# Mutating a minibinder against a DUF86 domain-containing protein

The target is a DUF86 domain-containing protein from Epsilonproteobacteria.

Target sequence: MLLKTIFYMLERDNSLYVVDIFIACDKISRYTKRFNNAQDFLYSELEWDATIRELEIIGEATNSLLKSNAVDAKYRRIVDFRNQIIHGYFGVDENIVWDIVTKKLDLYLYDLRSLSINLSDAIELAKIENSKNKNILSLLNNLEKMSKENN

Starting minibinder sequence: DPEDPNITFGIALELEDGDWLTVHYRVVGDGLVVVNSFAATPKQKARIYELGKDSERAREVYENLSPNQKAQLRAALEEALARILEEKRRAQ

Predicted complex (target, then binder):
Amino acid sequence: MLLKTIFYMLERDNSLYVVDIFIACDKISRYTKRFNNAQDFLYSELEWDATIRELEIIGEATNSLLKSNAVDAKYRRIVDFRNQIIHGYFGVDENIVWDIVTKKLDLYLYDLRSLSINLSDAIELAKIENSKNKNILSLLNNLEKMSKENN
Amino acid sequence: DPEDPNITFGIALELEDGDWLTVHYRVVGDGLVVVNSFAATPKQKARIYELGKDSERAREVYENLSPNQKAQLRAALEEALARILEEKRRAQ
Repeated sequence: MLLKTIFYMLERDNSLYVVDIFIACDKISRYTKRFNNAQDFLYSELEWDATIRELEIIGEATNSLLKSNAVDAKYRRIVDFRNQIIHGYFGVDENIVWDIVTKKLDLYLYDLRSLSINLSDAIELAKIENSKNKNILSLLNNLEKMSKENN
Repeated sequence: DPEDPNITFGIALELEDGDWLTVHYRVVGDGLVVVNSFAATPKQKARIYELGKDSERAREVYENLSPNQKAQLRAALEEALARILEEKRRAQ
């Protein structure tokens, strides 16, 4: 019996970098929601370490957006801050990290939603990559609704 | 460059019942990183079909995989098939 085989490739572009940032921020929101203060978050270990990893992903995606001039140069501070957290954790103020993850990331997401970038294809590709993750699929569905309402 | 971290490759196999067994992977050194494996939904099939229209580079990368890389990909496809068949059996 003859079976059909399809070979294809997916290349990350600016729209998928934006979606990557939304996913990472959604994960951070879920990791941090049970904490009421920076100290409990710092000493959680698992949620702290997982959040640091997601901030790395946000920084790398932001760096790619900066290289293609897709976002304002002011967002270099996100890449620099992520590097500061990872390389210079001595002296890292947990209150600053707490402010970033509970407040500053939401402001960044608001600015990203204001970009003139069509996210429809990137959302569909992200659904493929995360097809077994109910939380991420829920985020992507909500992001898709918001994109249509702003058009 | 097949090792570009921004490129993910896909292979979709049409099964006898019309389902598409799908694996996404990245090439890393002498091995592969399997990103995901799944049975494609109708919407995913449509997207994969469109991506497949320009398939020459992806096919070339697959054909040039080392025996070790092909073995890893085959193992991922076999594991995904077993999981999908078990899910279908439980749904009956």

The site centres on a target strand running from Lys4 to Glu11. The binder's first strand pairs with it through backbone hydrogen bonds, while the binder's first two helices cover target side chains such as Ile6, Phe7, Tyr8 and Met9. Alongside lies a target helix that mixes hydrophobic Leu125 and Ile128 with acidic Asp121, Glu124 and Glu129.

All structures and binding effects described here come from computation, not from measurement. Each design is built from and compared with the working design, the best so far, which at first is the starting sequence.

## R26D and L51Y

Q: What follows from R26D in the binder's second strand and L51Y in its first helix?

A: Predicted affinity is lower. Binder Arg26 sits near the like charge of target Arg12, so aspartate looks reasonable, while Leu51 rests against target Tyr8 and Leu10, where tyrosine needs more room. The mutant has no reliably modelled position on the target, leaving the cause open.

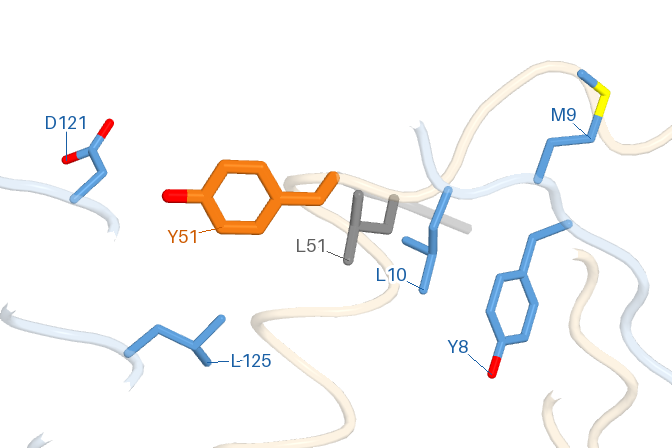
L51Y near target Tyr8, Leu10 and Leu125, with the old side chain gray, the new one orange and target residues blue. Each close-up shows one of several predicted models, with close polar atoms joined by dashes; the discussion ignores those that don't recur across predictions.

## E3D and F9Y

Q: How do the conservative mutations E3D and F9Y fare?

A: Predicted affinity is about the same, and neither is kept. Binder position 3, in a loop, makes no lasting contact with either acid. In the first strand, binder Tyr9 lies against target Met9 just as phenylalanine does. A salt bridge appears between binder Arg26 and target Glu129 without evident net benefit.

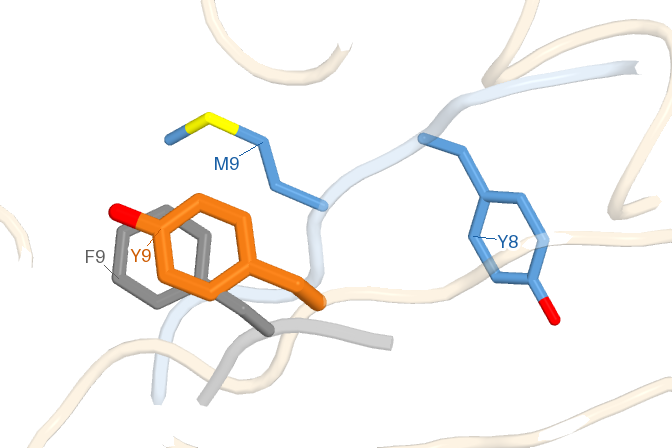
F9Y beside target Tyr8 and Met9.

## T8I, L13V and Y49L

Q: What happens with T8I and L13V in the first strand and Y49L in the first helix?

A: The design underperforms in silico. Beforehand, binder Thr8 pairs with the backbone of target Leu10, Leu13 touches target Thr5, and Tyr49 only grazes target Lys4. Isoleucine and valine generally suit strands, yet no dependable complex emerges to show which mutation matters.

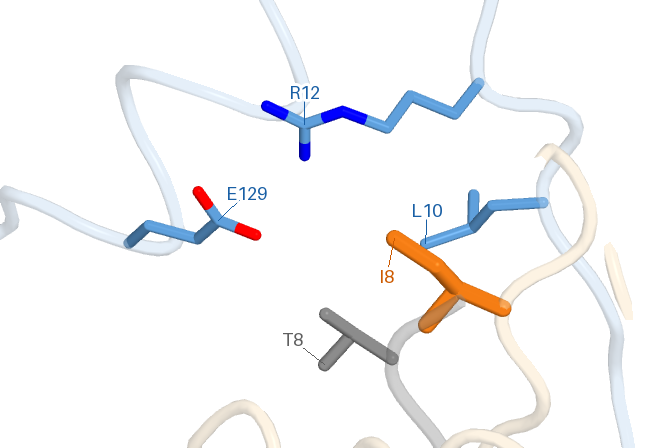
T8I with target Leu10, Arg12 and Glu129.

## G10S and I48V

Q: What is the effect of G10S in the first strand with I48V in the first helix?

A: The pair leaves predicted affinity essentially unchanged, so the working design stands. Binder Ser10 keeps glycine's backbone hydrogen bond to target Tyr8 and adds packing against it. Binder Val48 still meets Tyr8 but trades target Ile6 for Leu125 and Ile128. Elsewhere, binder Asn36 loses its hydrogen bonds as His24 gains one to target Glu129, so gains and losses may cancel.

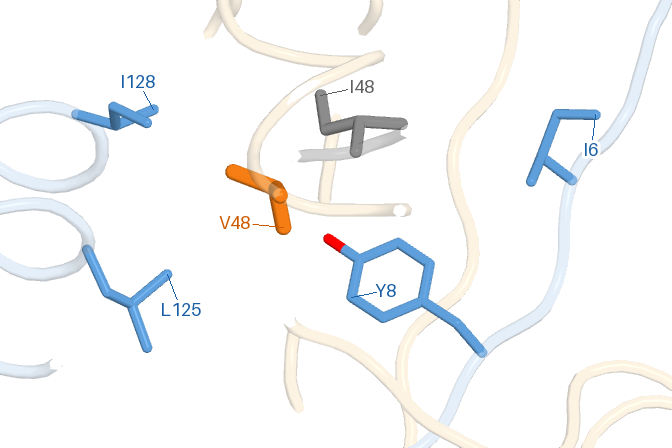
I48V among target Ile6, Tyr8, Leu125 and Ile128.

## R26Y, N36Q and I48E

Q: How does the binder respond to R26Y, N36Q and I48E?

A: These mutations are expected to reduce affinity. In the working design, Asn36 of the third strand hydrogen-bonds to target Ser131 and the Ile128 backbone, and Ile48 nestles against target Ile6 and Tyr8. Glutamate in that hydrophobic spot could be costly, but the mutant's placement is uncertain, and the changes at 26 and 36 may contribute.

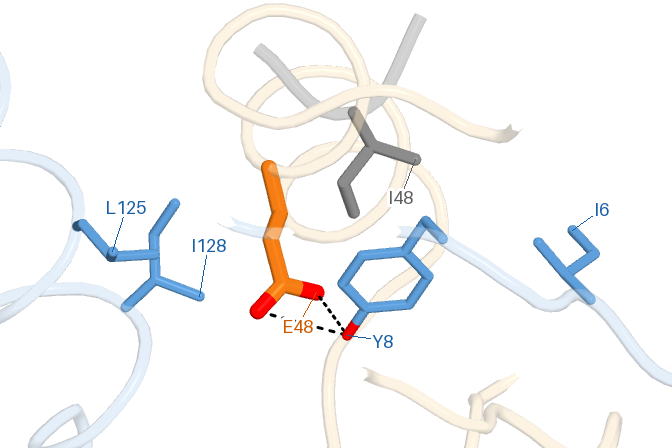
I48E with target Ile6, Tyr8, Leu125 and Ile128.

## E14Y, I48W and A58V

Q: What comes of enlarging side chains through E14Y, I48W and A58V?

A: Predicted affinity is lower than the working design's. Each original residue touches the target strand: binder Glu14 at target Lys4, Ile48 at target Ile6 and Tyr8, and Ala58 at target Phe7 and Tyr8. Crowding is a plausible reason, though there is no trustworthy modelled complex to confirm it.

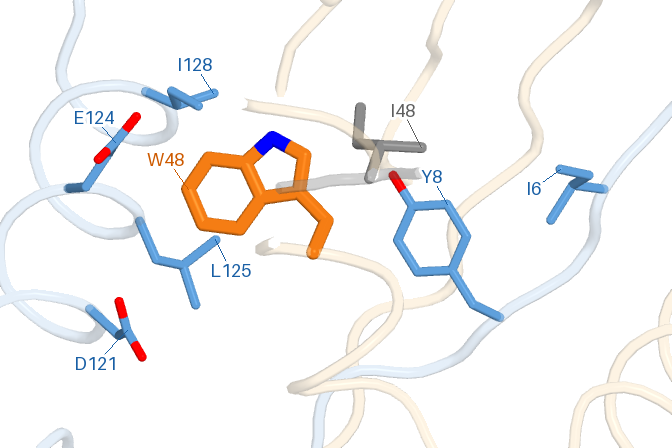
I48W near target Ile6, Tyr8, Leu125 and Ile128.

## G10M and G52P

Q: What if glycines are replaced, through G10M and G52P?

A: This design underperforms badly in silico. Binder Gly10 pairs with target Tyr8, and Gly52, in the loop after the first helix, brushes target Ile6, Phe7 and Tyr8. Proline restricts the backbone and might distort that loop. The mutant finds no convincing fit, however, and methionine's part cannot be separated out.

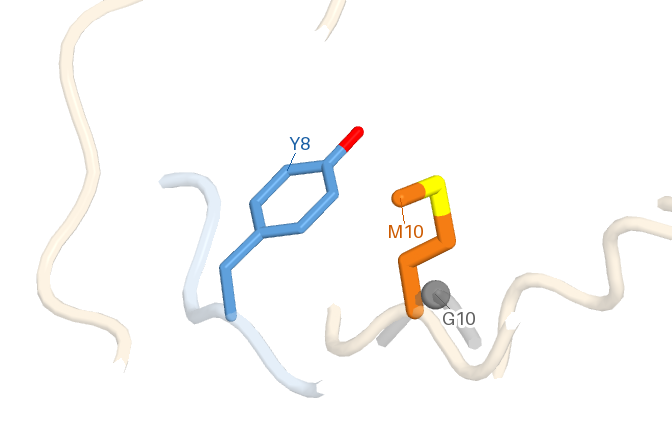
G10M beside target Tyr8.

## G10F, E16K and R47F

Q: Where do G10F, E16K and R47F lead?

A: Predicted affinity is far higher, and this becomes the working design. Binder Phe10 retains the backbone hydrogen bond to target Tyr8 and lays its ring against target Tyr8 and Leu10, where glycine offers no side chain. In the first helix, binder Arg47 packs only against target Asp121, whereas Phe47 spreads across target Asp121, Glu124, Leu125 and Ile128.

Binder loop residue 16 gives up its contact with target Met1, and binder His24 switches its hydrogen bond from target Tyr8 to Glu129. Burial of hydrophobic surface by the new rings is the likely advantage, although the result belongs to the mutations jointly.

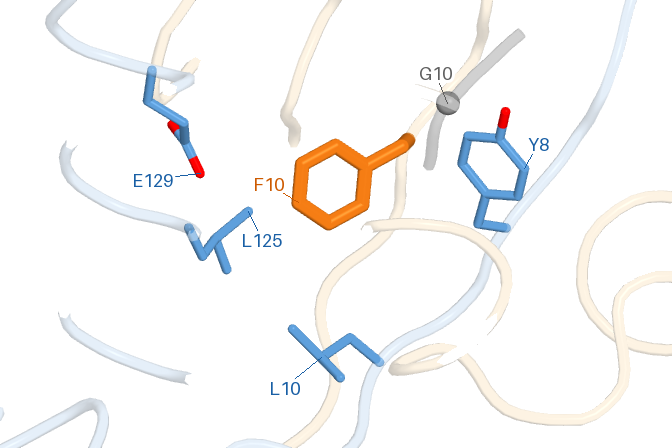
G10F among target Tyr8, Leu10, Leu125 and Glu129.

## L77E and E79A

Q: What do L77E and E79A do in the binder's third helix?

A: They are expected to reduce affinity sharply. Neither position holds a steady contact with the target before or after, and the loss of packing between binder Thr8 and target Leu10 hardly explains so large an effect. Exchanging leucine for a charged residue may disturb the binder's own fold.

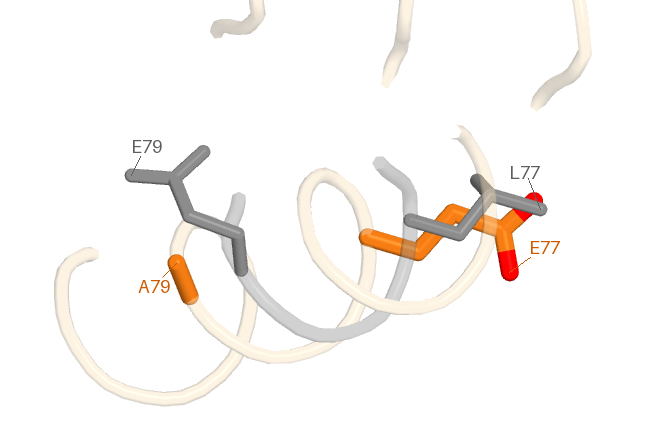
L77E and E79A, with no target residue close enough to be drawn.

## V27F and F47R

Q: How does V27F fare alongside F47R, which restores the original arginine?

A: Predicted affinity is much lower. Binder position 27, in the second strand, stays off the interface. Binder Arg47 forms salt bridges with target Asp121 and Glu124 and still reaches Ile128, but lacks phenylalanine's packing against target Leu125. Exposed salt bridges may be poor compensation for hydrophobic cover, though Phe27 could also strain the binder.

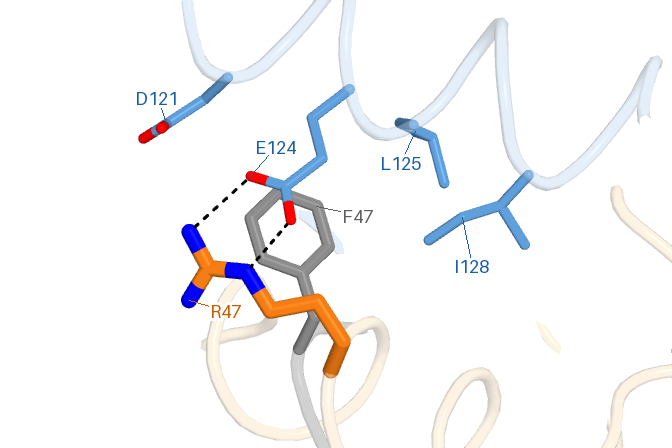
F47R facing target Asp121, Glu124, Leu125 and Ile128.

## T8I, L13V and F47R

Q: And if F47R comes with T8I and L13V?

A: The combination underperforms in silico. Binder Ile8 preserves threonine's contacts with target Leu10 and Arg12, while the shorter Val13 scarcely reaches target Thr5. Binder Arg47 again bridges to the target's acids, but positions 47, 48 and 51 all lose their packing against target Leu125. This again suggests, without isolating the effect, that covering Leu125 matters.

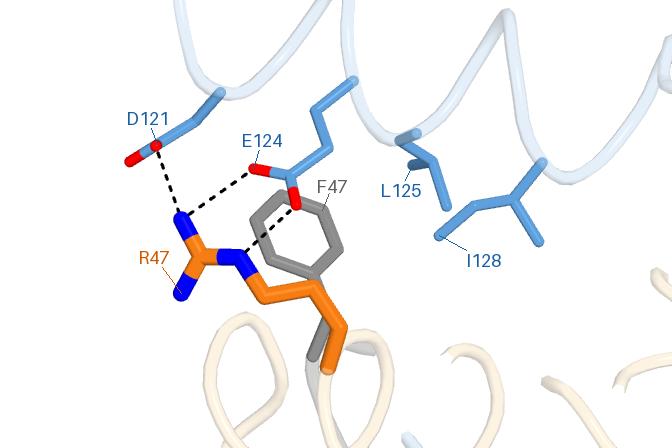
F47R beside target Asp121, Glu124, Leu125 and Ile128.

## F38K, I48F and L51A

Q: What results from F38K in the third strand with I48F and L51A in the first helix?

A: Much lower predicted affinity results. The original residues all lean on the target helix: binder Phe38 on target Ile128 and Glu129, Ile48 on target Leu125 and Ile128, and Leu51 on target Asp121 and Leu125. Adding charge, adding bulk and trimming a side chain together probably spoils this hydrophobic cluster, but the mutant cannot be placed reliably.

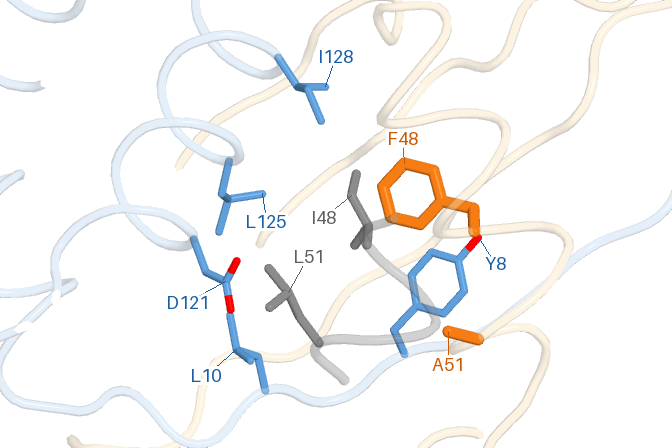
I48F and L51A laid onto the working design's pose, near target Tyr8, Asp121, Leu125 and Ile128.

## F9Y and F10G

Q: What happens when F9Y accompanies F10G, a return to glycine?

A: The design underperforms by a wide margin in silico. Binder Tyr9 still touches target Met9, and Gly10 keeps its backbone hydrogen bond, but the ring's packing against target Tyr8 and Leu10 disappears and the binder shifts. Since F9Y appeared in an earlier neutral pair, losing Phe10 is the likelier cause.

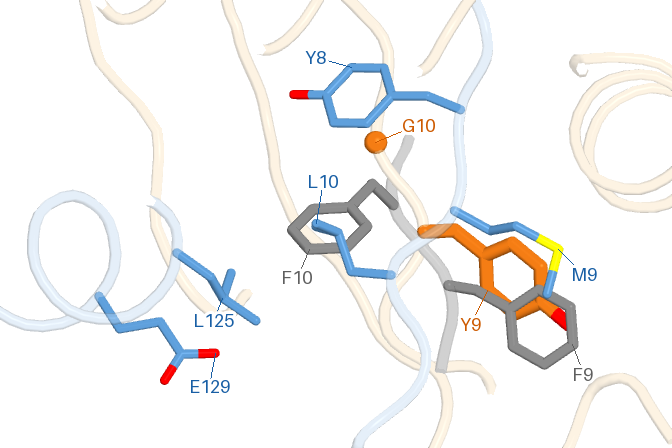
F10G and F9Y with target Tyr8, Met9 and Leu10.

## F47R, L51R and K53D

Q: How do the charge changes F47R, L51R and K53D play out?

A: They are expected to reduce affinity greatly. Binder Phe47 and Leu51 cover target Leu125, while loop residue Lys53 bonds to the backbone of target Met9 and forms a salt bridge with target Glu11. Arginines would bring charge onto the hydrophobic patch, and aspartate might repel Glu11. Both ideas remain inferences, as the mutant's arrangement on the target is unresolved.

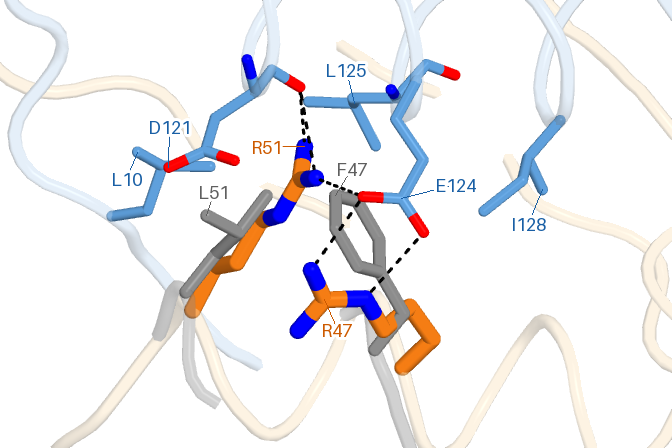
F47R and L51R near target Asp121, Glu124, Leu125 and Ile128.

## F9L, K45Y and I48V

Q: What is the outcome of F9L, K45Y and I48V?

A: Predicted affinity is far lower. Yet each position keeps its partners: binder Leu9 meets target Met9, Tyr45 meets target Tyr8, and Val48 meets target Tyr8, Leu125 and Ile128. Elsewhere, binder Thr8 stops packing against target Leu10 and Arg12, and Asn36 against target Glu129. The fit may be subtly altered, but the contacts at the mutated positions do not explain the drop.

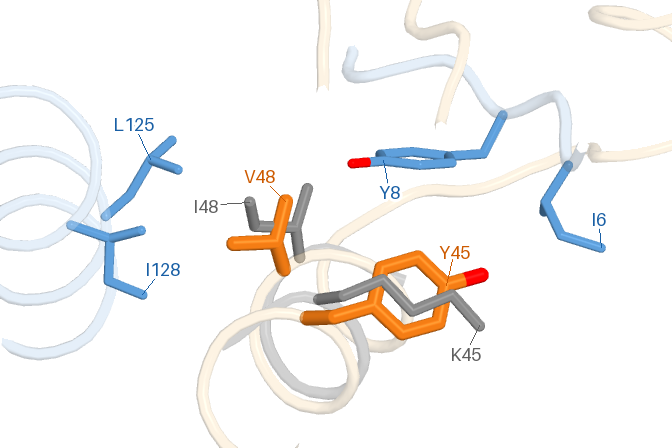
I48V and K45Y with target Ile6, Tyr8, Leu125 and Ile128.

## I7D, F10H and W20Q

Q: What follows from making the strands more polar with I7D, F10H and W20Q?

A: In silico, the design underperforms severely. In the working design, Ile7 lies against target Met9 and Glu11, Phe10 against target Tyr8 and Leu10, and Trp20 against target Lys4 and Ile6. The replacements presumably weaken this packing, and Asp7 would sit near target Glu11's like charge. No clear binding mode is predicted.

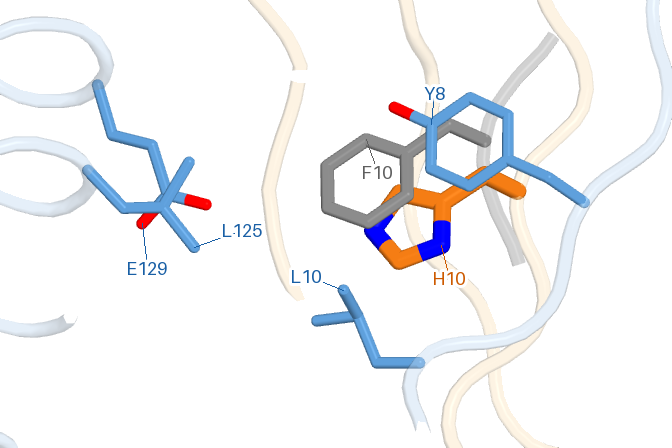
F10H near target Tyr8, Leu10, Leu125 and Glu129.

## N6H and F10Y

Q: How do N6H, in the loop before the first strand, and F10Y fare?

A: This pair outperforms the working design in silico and is carried forward. Binder His6 keeps asparagine's hydrogen bonds to the target's Arg12 backbone and Tyr17, and adds packing against Tyr17. Binder Tyr10 preserves phenylalanine's contacts with target Tyr8 and Leu10 and gains a hydrogen bond to target Glu129. Each adds an interaction while retaining the old ones, so either or both may be responsible.

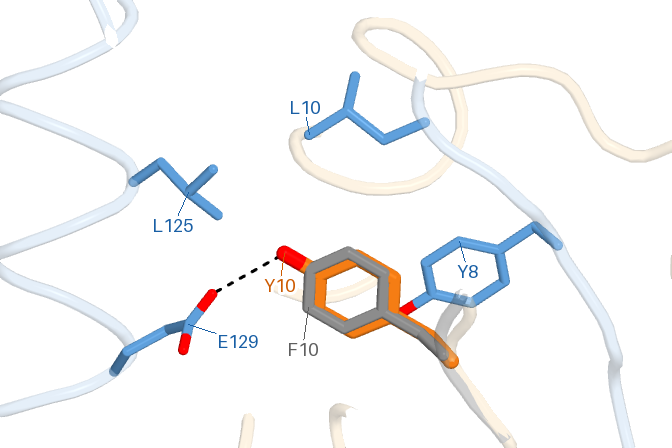
F10Y among target Tyr8, Leu10, Leu125 and Glu129.

## A12N and N36R

Q: What do A12N in the first strand and N36R in the third bring?

A: Predicted affinity is much lower, and both are dropped. Binder Asn12 keeps alanine's backbone pairing with target Ile6, adding a hydrogen bond there and packing against target Ile6 and Tyr8. Binder Arg36 exchanges a hydrogen bond to the backbone of target Glu129 for a salt bridge with its side chain, but approaches target Lys27. That repulsion, or burial of polar Asn12, may outweigh the new contacts.

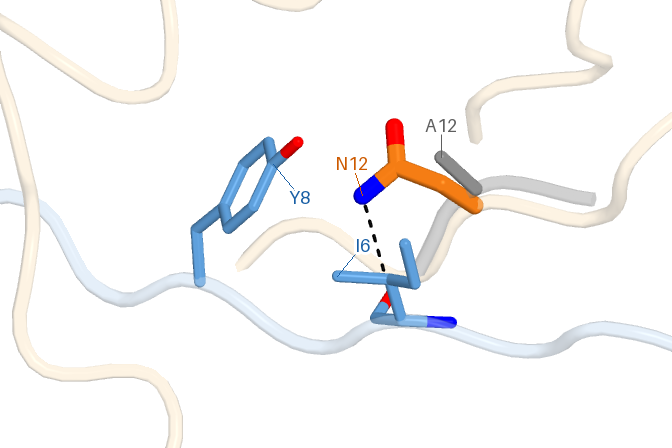
A12N beside target Ile6 and Tyr8.

## The final design: N6H, G10Y, E16K and R47F

The best design overall carries these four mutations, and its predicted affinity is far higher than the starting minibinder's.

Final sequence: DPEDPHITFYIALELKDGDWLTVHYRVVGDGLVVVNSFAATPKQKAFIYELGKDSERAREVYENLSPNQKAQLRAALEEALARILEEKRRAQ

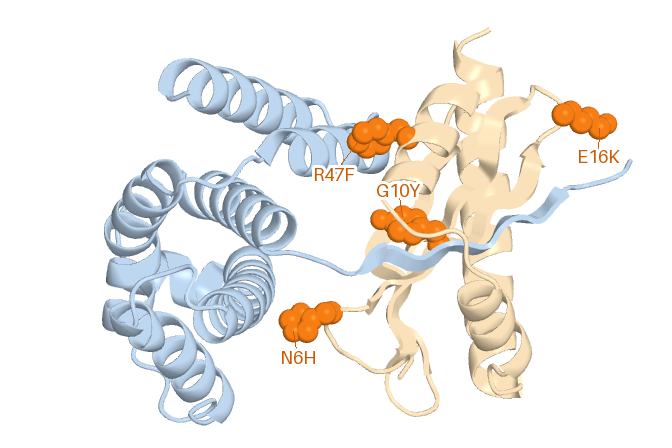
The whole final complex, with the target pale blue, the binder pale orange and the side chains that differ from the start as orange spheres.

## What this target wants from a binder

The predictions favor a strand whose backbone, at binder positions 6, 8, 10, 12 and 14, pairs with target Arg12, Leu10, Tyr8, Ile6 and Lys4. Binder position 10 does best with phenylalanine or tyrosine over target Tyr8 and Leu10. The preferred combination has Tyr10, which also reaches target Glu129, and His6 against target Tyr17.

Against target Leu125 and Ile128, the predictions favor hydrophobic cover from binder Phe47, Ile48, Leu51 and Phe38. They also support keeping binder Ile7, Trp20, an aromatic residue at 9 and a small one at 12, although no mutation is tested alone.

Designs fare poorly in silico when they put charge into that hydrophobic cluster, enlarge binder position 48, or carry proline at 52 or glutamate at 77. Added polar contacts appear most useful when they preserve existing packing and avoid nearby like charges.